The target is an alpha/beta hydrolase.

Target sequence: MMFPIENNDTFLLFFHGLDSSNETSKYTCITREPKYCQTVNYRESFAEIFEIYDALIREKIAQYPRVVLAGHSLGGWFANHFAHTYNLRALLIAPCVYPSEVLADRIPDVADMKLSFPTTNTEMVRVMVEVDDESLDVAVAKRTLVDLPDSWDVDYFAGGHHRIARSSDVWYHVTHLCEDPIVWMDESTYHGED

Starting binder: MKKKIYKSLNDEKVFKAILKFLEKLIKNKLFDPSKEELFDLFMDIMKENLGEDYVEKNIEYYKEEFKRHYDVFKIYLNYYKKKDEKK

A model of the two together, with the target as the first chain:
């Protein structure tokens, strides 16, 4: 029997990966409410999905004191992009750091786009990386995830490949991001890590 | 720079066992256990659901899982403690 946390001060938006849906275990394992995950087809129109996600985020920002984003793979790229845009907390699950390079064969529109992965968001961001992931350029992800703000933290896992098999860690991180009243570090007190 | 790399070991069963652990604590209104009491209960539930010999052979993994999840266990227990006090 599941014991959910119901906390209307925070809304969780989840972005699933390529060829996935709102039935992914990475979303359904989350035991807090309210939450939402819109099933989309990235292969139809990448630009339209951009607008769909932006509209959803803006709607929830208008309705809730706090919005937290989470996403897997390509959805992790979207979660990071919009968390940067709107200054939100995020969980990035095996994020696709450079979709235009990695997914060019699989999504027709994405090859012609120059998509970035900013790492300067000062809100709390948690990143889960699978070191054996064959579908992502793990070496590029590791080079991108350096010199991060103190508000970021990166977990590395082995044995799960592209489908990170760490539902307990997704559940753990979402619970921290959504329910723990963590005070963000003041920029004036920041000390470089690593 | 060296980062700790965590193993992915039978995650679906581990997560289900964690949820059963929380269910037992909440149903029995054990909202304020010591960290040691919480750890002992956690290990009992892991052994019960995953097998005693299997957990013993992988003991360092389960100790690490407890350490990683401890703060979230406290978040859940505090939430349900307050919910119980309002009844």
């Amino acid at each position: 029997m599941m014991f959910p946390i119901e906390n209307n001060d925070t809304f969780l938006l989840f972005f699933h990966g390529l060829d996935s849906s709102n039935e992914t275990s990475k979303y359904t394992c989350i035991t807090r409410e309210p939450k939402y995950c819109q099933t989309v087809n990235y292969r139809e129109s990448f630009a339209e999905i951009f607008e769909i996600y932006d509209a959803l985020i803006r709607e929830k920002i208008a309705q809730y004191p706090r919005v937290v984003l989470a996403g897997h793979s390509l959805g992790g790229w979207f979660a990071n992009h919009f968390a940067h845009t709107y200054n939100l907390r995020a969980l990035l699950i095996a994020p696709c750091v450079y979709p235009s390079e990695v997914l060019a064969d699989r999504i027709p529109d994405v090859a012609d786009m120059k998509l970035s992965f900013p790492t300067t968001n000062t809100e709390m961001v948690r990143v889960m990386v699978e070191v054996d992931d064959e579908s992502l350029d793990v070496a590029v992800a590791k080079r991108t995830l350096v010199d991060l703000p103190d508000s970021w933290d990166v977990d590395y896992f082995a044995g799960g490949h592209h489908r990170i098999a760490r539902s307990s860690d997704v559940w753990y991180h979402v619970t921290h991001l959504c329910e723990d009243p963590i005070v963000w570090m003041d920029e004036s007190t920041y000390h470089g890590e690593d | 720079m060296k980062k700790k790399i965590y193993k992915s070991l039978n995650d679906e069963k581990v997560f289900k066992a964690i949820l059963k652990f929380l269910e037992k604590l909440i149903k029995n209104k054990l909202f304020d256990p010591s960290k040691e009491e919480l750890f002992d209960l956690f290990m009992d539930i892991m052994k019960e659901n995953l097998g005693e010999d299997y957990v013993e052979k992988n003991i360092e993994y389960y100790k690490e899982e407890f350490k990683r999840h401890y703060d979230v266990f406290k978040i859940y227990l505090n939430y349900y403690k307050k919910k119980d006090e309002k009844k």

Every structure and every change in binding described here is a computed prediction, not a measurement.

Problem: The binder's Lys27 and Tyr80 rest on the target's Phe3, and its Arg68 forms salt bridges with Asp155 and Asp169. What follows from changing lysine 27 to aspartate, arginine 68 to histidine and tyrosine 80 to arginine?

Solution: Predicted affinity decreases. His68 hydrogen-bonds to the target's Asp169 without the salt bridges, Asp27 leaves Phe3, and Arg80 loses tyrosine's bond to the Pro4 backbone. Any of these losses could matter. The starting binder remains the template, the best design so far.

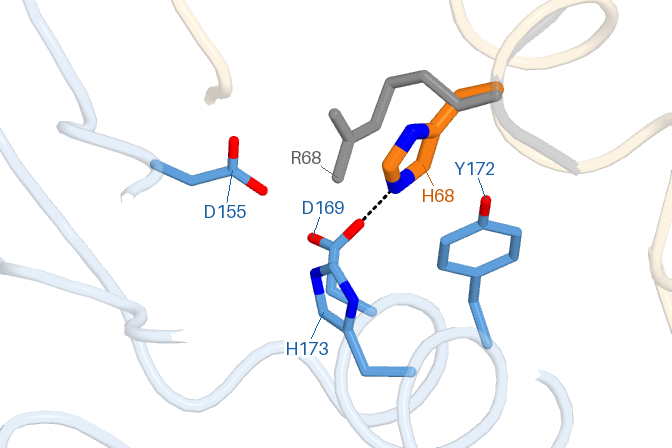
Arginine 68 (gray, overlaid on the new pose) to histidine (orange), with target Asp155, Asp169 and Tyr172 in blue. The close-ups each come from a single predicted structure, whose polar contacts are dashed; the text follows the consensus of the predictions, so the two can differ.

Problem: Ser8 hydrogen-bonds to the target's Ala158, Ile26 touches its Phe3, and Glu65 sits near its like-charged Asp169. What about serine 8 to glutamine, isoleucine 26 to arginine and glutamate 65 to phenylalanine?

Solution: Predicted affinity decreases sharply. The candidate has no reliable docking arrangement, so contacts cannot explain why.

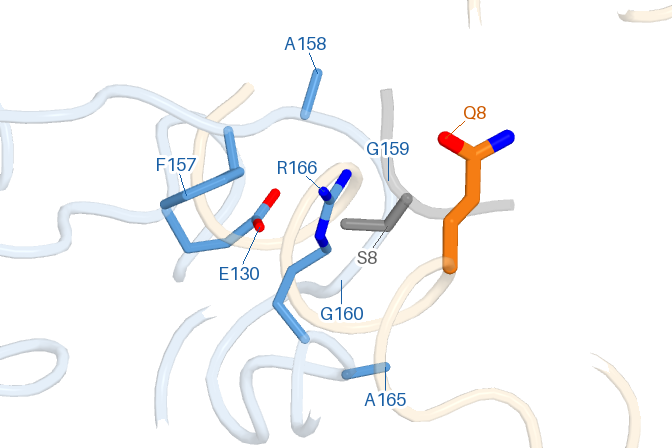
Serine 8 to glutamine, overlaid on the template's pose, near target Ala158 and Arg166.

Problem: On the first helix, Asp11 hydrogen-bonds to the target's Ser167 and Ser168, and Lys27 touches Phe3. On the third, Val72 meets the target's Trp171, Tyr172 and Thr175. How do aspartate 11 to tyrosine, lysine 27 to leucine and valine 72 to leucine fare?

Solution: There is a large decrease in predicted affinity. Leu72 keeps its partners and Leu27 loses contact. Tyr11 touches only the target's Ala165, suggesting that a bulky ring suits this polar site poorly.

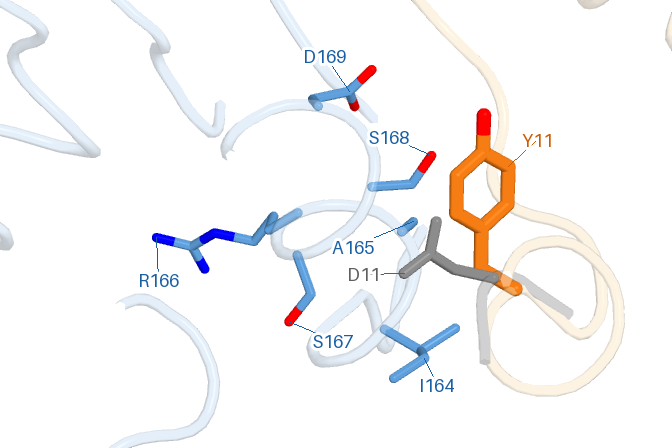
Aspartate 11 to tyrosine, beside target Ala165, Ser167 and Ser168.

Problem: Ser8, Tyr79 and Tyr80 bond to the target's backbone at Ala158, Glu6 and Pro4, respectively. What happens with serine 8 to aspartate, tyrosine 79 to tryptophan and tyrosine 80 to phenylalanine?

Solution: Predicted affinity is essentially unchanged, and the template stays. Both tyrosine hydrogen bonds vanish, but the new rings still lie against the target's N-terminal stretch. A salt bridge from Asp8 to the target's Arg166 may compensate.

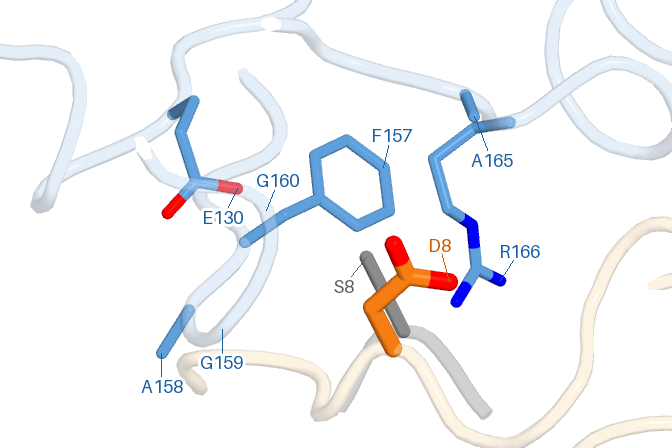
Serine 8 to aspartate, near target Ala158 and Arg166.

Problem: Ser8 binds the target's Ala158, Asp11 its Ser167 and Ser168, and Ile75 leans on its Glu179 and Asp180. Do serine 8 to aspartate, aspartate 11 to glutamate and isoleucine 75 to phenylalanine make a difference?

Solution: Predicted affinity holds level. Asp8 loses contact, and Glu11 trades the serine bonds for a salt bridge with the target's Arg166. Phe75 reaches the target's Pro181 and Trp184, so gains and losses perhaps cancel.

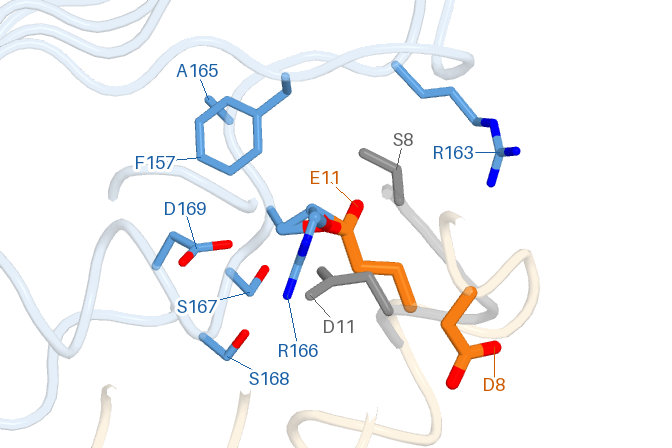
Aspartate 11 to glutamate and serine 8 to aspartate, near target Arg166 and Asp169.

Problem: The binder's Ile5 lies along the target's strand at Tyr156 to Ala158, Asp11 holds the serine pair, and Glu65 neighbours the target's Asp169. What comes of isoleucine 5 to phenylalanine, aspartate 11 to phenylalanine and glutamate 65 to lysine?

Solution: Predicted affinity decreases steeply, leaving no trustworthy complex to inspect. A ring at binder position 11 is again a suspect, though not isolated.

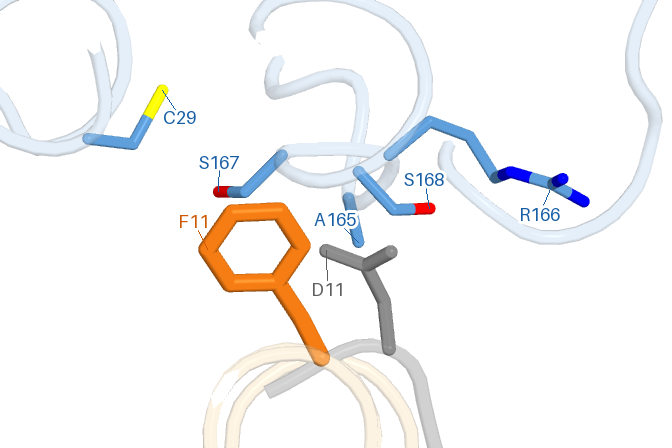
Aspartate 11 to phenylalanine, overlaid on the template's pose, near target Ser167 and Ser168.

Problem: Tyr76 hydrogen-bonds to the target's Thr31 and Trp171, Tyr79 to its Glu6 backbone, and Asp11 to its serine pair. What is the effect of aspartate 11 to threonine, tyrosine 76 to threonine and tyrosine 79 to phenylalanine?

Solution: The result is a decrease in predicted affinity. Thr11 bonds to the target's Ala165 backbone instead, and Phe79 retains packing but no hydrogen bond. Thr76 only grazes the target, probably being too short to replace the ring.

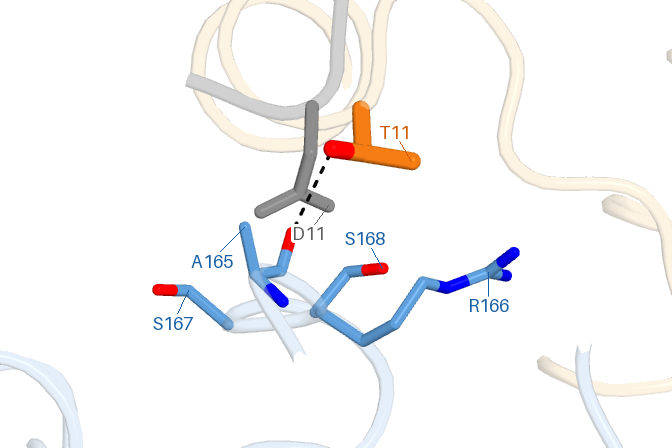
Aspartate 11 to threonine, beside target Ala165 and Arg166.

Problem: Asp11 grips the target's serine pair, Val14 makes no lasting contact, and Asp71 just brushes the target's His176. Where do aspartate 11 to glutamate, valine 14 to threonine and aspartate 71 to serine lead?

Solution: Predicted affinity increases, and this candidate becomes the template. Glu11 touches only the target's Ala165, and Thr14 stays off the interface. Ser71 hydrogen-bonds to His176, while the binder's Tyr76, Asn78 and Tyr80 gain contacts. A better-seated third helix may be the reason, but no single substitution can be credited.

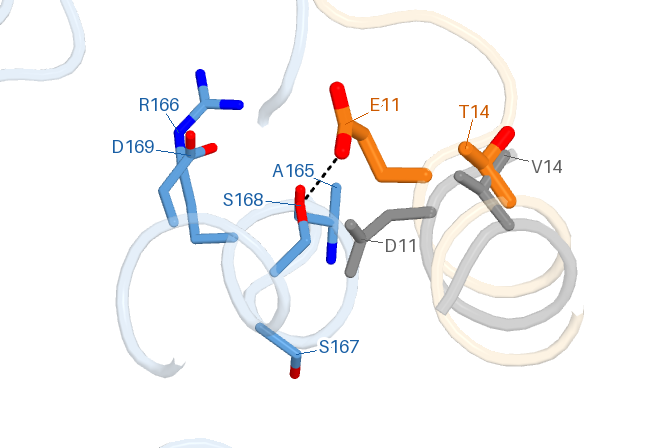
Aspartate 11 to glutamate and valine 14 to threonine, near target Ala165 to Asp169.

Problem: The binder's Ile5 lines the target's strand, Lys67 has no steady partner, and His69 bonds to the target's Ser168 backbone and touches Trp171. What do isoleucine 5 to valine, lysine 67 to glutamate and histidine 69 to phenylalanine do?

Solution: Predicted affinity barely moves, so none is kept. Val5 retains its contacts and Glu67 makes none. Phe69 exchanges the hydrogen bond for packing that extends to the target's Tyr172, a gain possibly offset by contacts lost at the binder's Phe73 and Asn78.

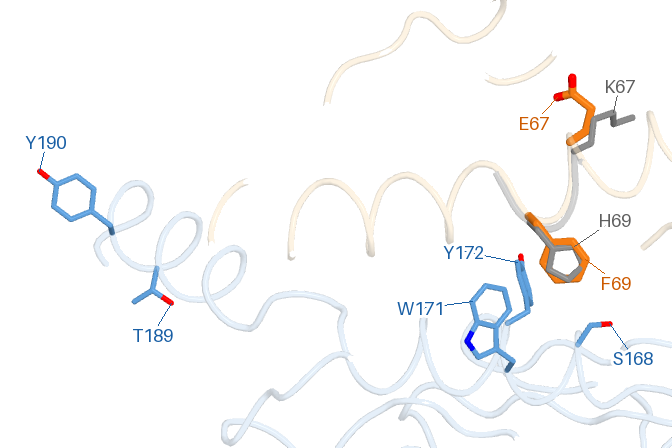
Histidine 69 to phenylalanine and lysine 67 to glutamate, with target Ser168, Trp171 and Tyr172.

Problem: Ile18 and His69 both touch the target's Trp171, while Ile59 is off the interface. What about isoleucine 18 to methionine, isoleucine 59 to lysine and histidine 69 to phenylalanine?

Solution: Predicted affinity increases, and all three enter the template. Neither Met18 nor Lys59 contacts the target steadily. Phe69 nestles against the target's Ser168, Trp171 and Tyr172, and Glu11 gains backbone bonds to the serine pair. Since Phe69 also appeared in the previous candidate, the benefit probably depends on the combination.

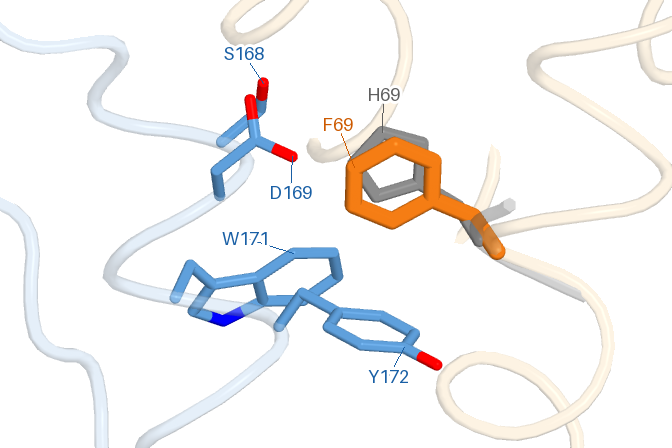
Histidine 69 to phenylalanine, against target Ser168, Trp171 and Tyr172.

Problem: Glu23 contacts the target's Met1 and Phe3, Asp32 has no partner, and Val72 sits against the target's Trp171, Tyr172 and Thr175. How does the template take glutamate 23 to glutamine, aspartate 32 to glutamate and valine 72 to threonine?

Solution: Predicted affinity decreases. Gln23 keeps only a backbone bond to the target's Met1, and Glu32 remains free. Thr72 bonds to the target's His176 but leaves Tyr172, so lost packing may outweigh the new bond.

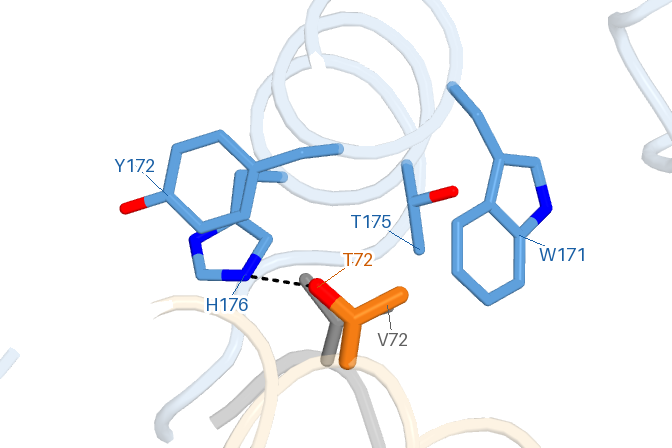
Valine 72 to threonine, among target Trp171, Tyr172, Thr175 and His176.

Problem: Glu23 holds the target's N-terminus, Tyr76 bonds to its Thr31 and Trp171, and Leu77 makes no regular contact. What follows from glutamate 23 to histidine, tyrosine 76 to threonine and leucine 77 to methionine?

Solution: Predicted affinity decreases greatly, and the binder's placement is uncertain. Removing the Tyr76 ring is a plausible cause, as before.

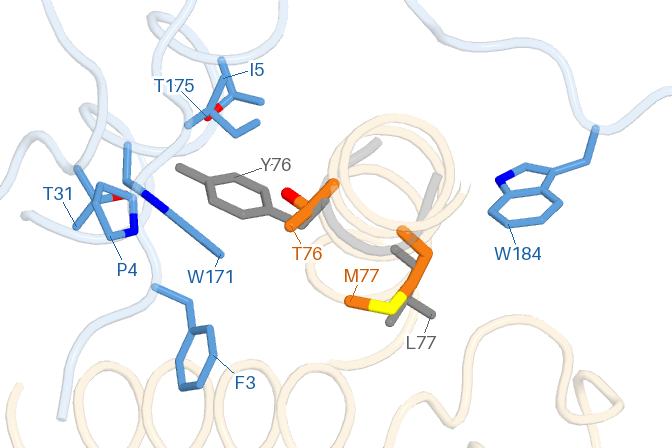
Tyrosine 76 to threonine and leucine 77 to methionine, overlaid on the template's pose, near target Thr31 and Trp171.

Problem: Ser8 now bonds to the target's Arg166, Glu23 to its Met1, and Tyr80 covers its Phe3 and Pro4. What results from serine 8 to histidine, glutamate 23 to arginine and tyrosine 80 to isoleucine?

Solution: Predicted affinity decreases, and the binder shifts. His8 still bonds to the target's Arg166, but Arg23 loses Met1 and Ile80 scarcely reaches the target. A looser hold on the target's N-terminus is a likely reason.

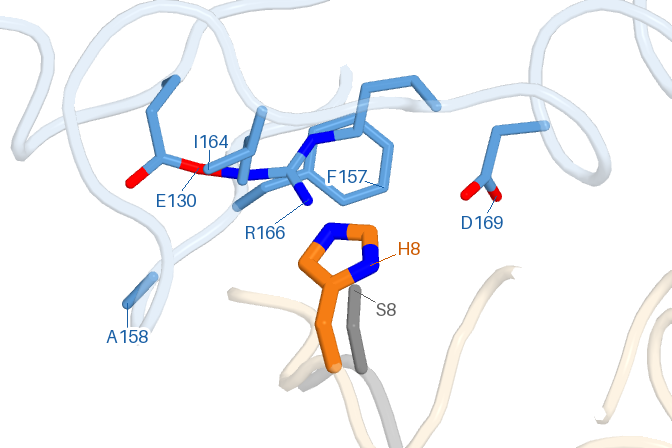
Serine 8 to histidine, beside target Phe157 and Arg166.

Problem: Ser8 meets the target's Arg166, Leu19 its Trp171, and Ile26 its Phe3. How do serine 8 to leucine, leucine 19 to lysine and isoleucine 26 to methionine perform?

Solution: Here predicted affinity decreases. Leu8 pairs with the target's Ala158 backbone, and Met26 stays on Phe3. Lys19 abandons the target's Trp171, suggesting that a charge is a poor replacement for this nonpolar contact.

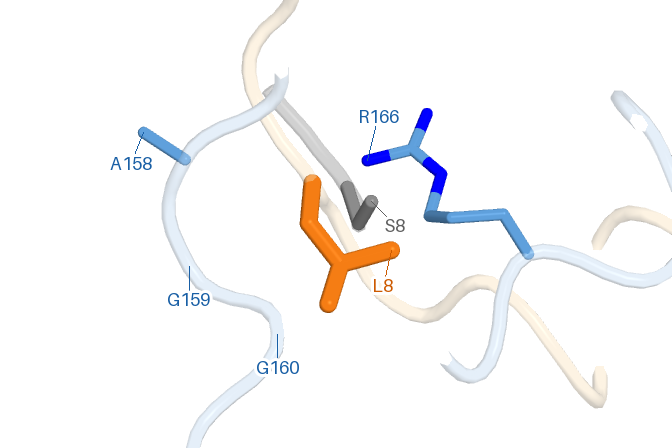
Serine 8 to leucine, near target Ala158 and Arg166.

Problem: Glu23 bonds to the target's Met1 and Ser71 to its His176, while Asn78 now lacks a steady partner. What happens with glutamate 23 to tyrosine, serine 71 to histidine and asparagine 78 to methionine?

Solution: A large decrease in predicted affinity follows. Without a dependable model of the complex, the cause stays unresolved.

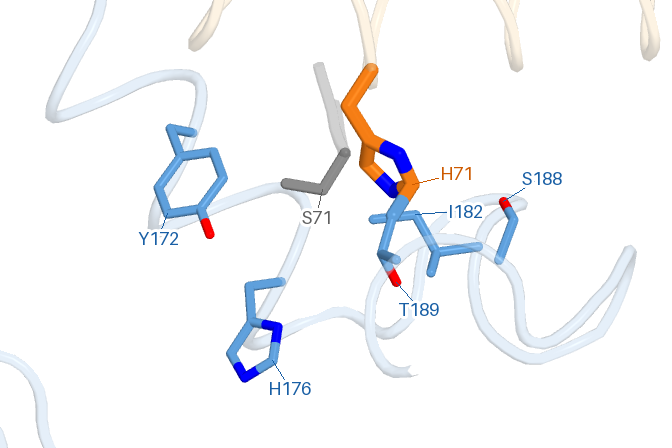
Serine 71 to histidine, near target Tyr172 and His176.

Problem: Ser8 bonds to the target's Arg166, Lys27 touches its Phe3, and Arg68 pairs with its Asp169. What do serine 8 to glutamine, lysine 27 to leucine and arginine 68 to lysine bring?

Solution: Predicted affinity stays about the same, as does the template. Gln8 still touches the target's Arg166, Leu27 covers Met1 and Phe3, and Lys68 preserves the salt bridge. Gln8 and Leu27 look tolerable here, so they probably do not alone explain the earlier steep decreases.

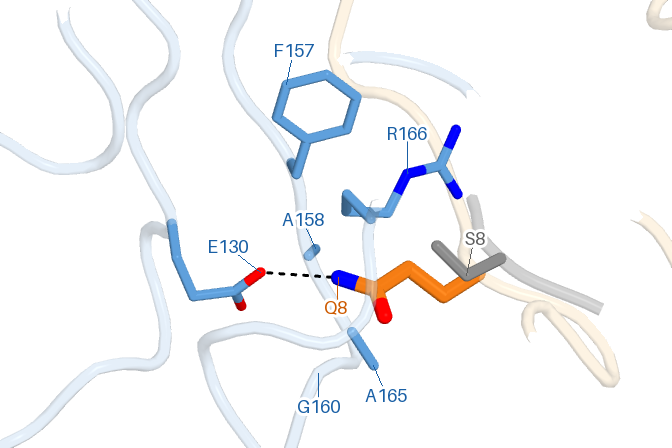
Serine 8 to glutamine, near target Ala158 and Arg166.

The best design is the tenth candidate, with far higher predicted affinity than the start. It carries Glu11, Thr14, Met18, Lys59, Phe69 and Ser71.

Final binder: MKKKIYKSLNEEKTFKAMLKFLEKLIKNKLFDPSKEELFDLFMDIMKENLGEDYVEKNKEYYKEEFKRFYSVFKIYLNYYKKKDEKK

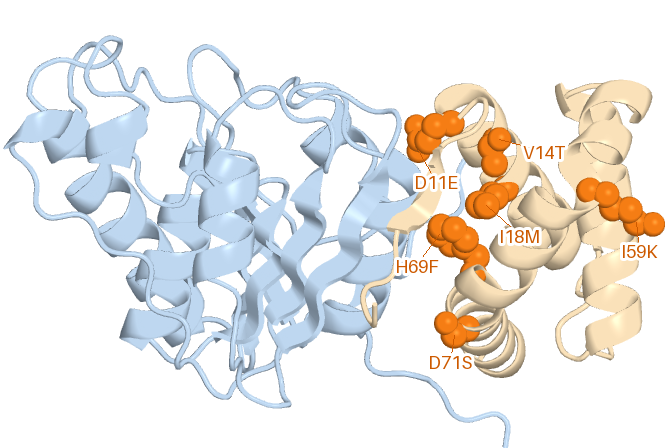
The final complex, with the target pale blue, the binder pale orange and substituted side chains as orange spheres.

The predictions favor surrounding the target's Trp171 with nonpolar and aromatic side chains: the binder's Phe15, Leu19, Leu22, Phe69, Val72, Phe73 and Tyr76. The binder's Tyr6 pairs its backbone with the target's strand, while Glu23, Ile26 and an aromatic ring at position 80 cover the target's Phe3. The favored polar contacts use an acid at binder position 11 by the target's Ser167 and Ser168, a positive charge at 68 for Asp169, and serine at 71 for His176.

The predictions argue against rings at binder position 11, shrinking Tyr76, putting a charge at 19, and replacing Glu23, Glu65 or Val72. Each of these was tried alongside other substitutions, so the individual preferences remain inferences.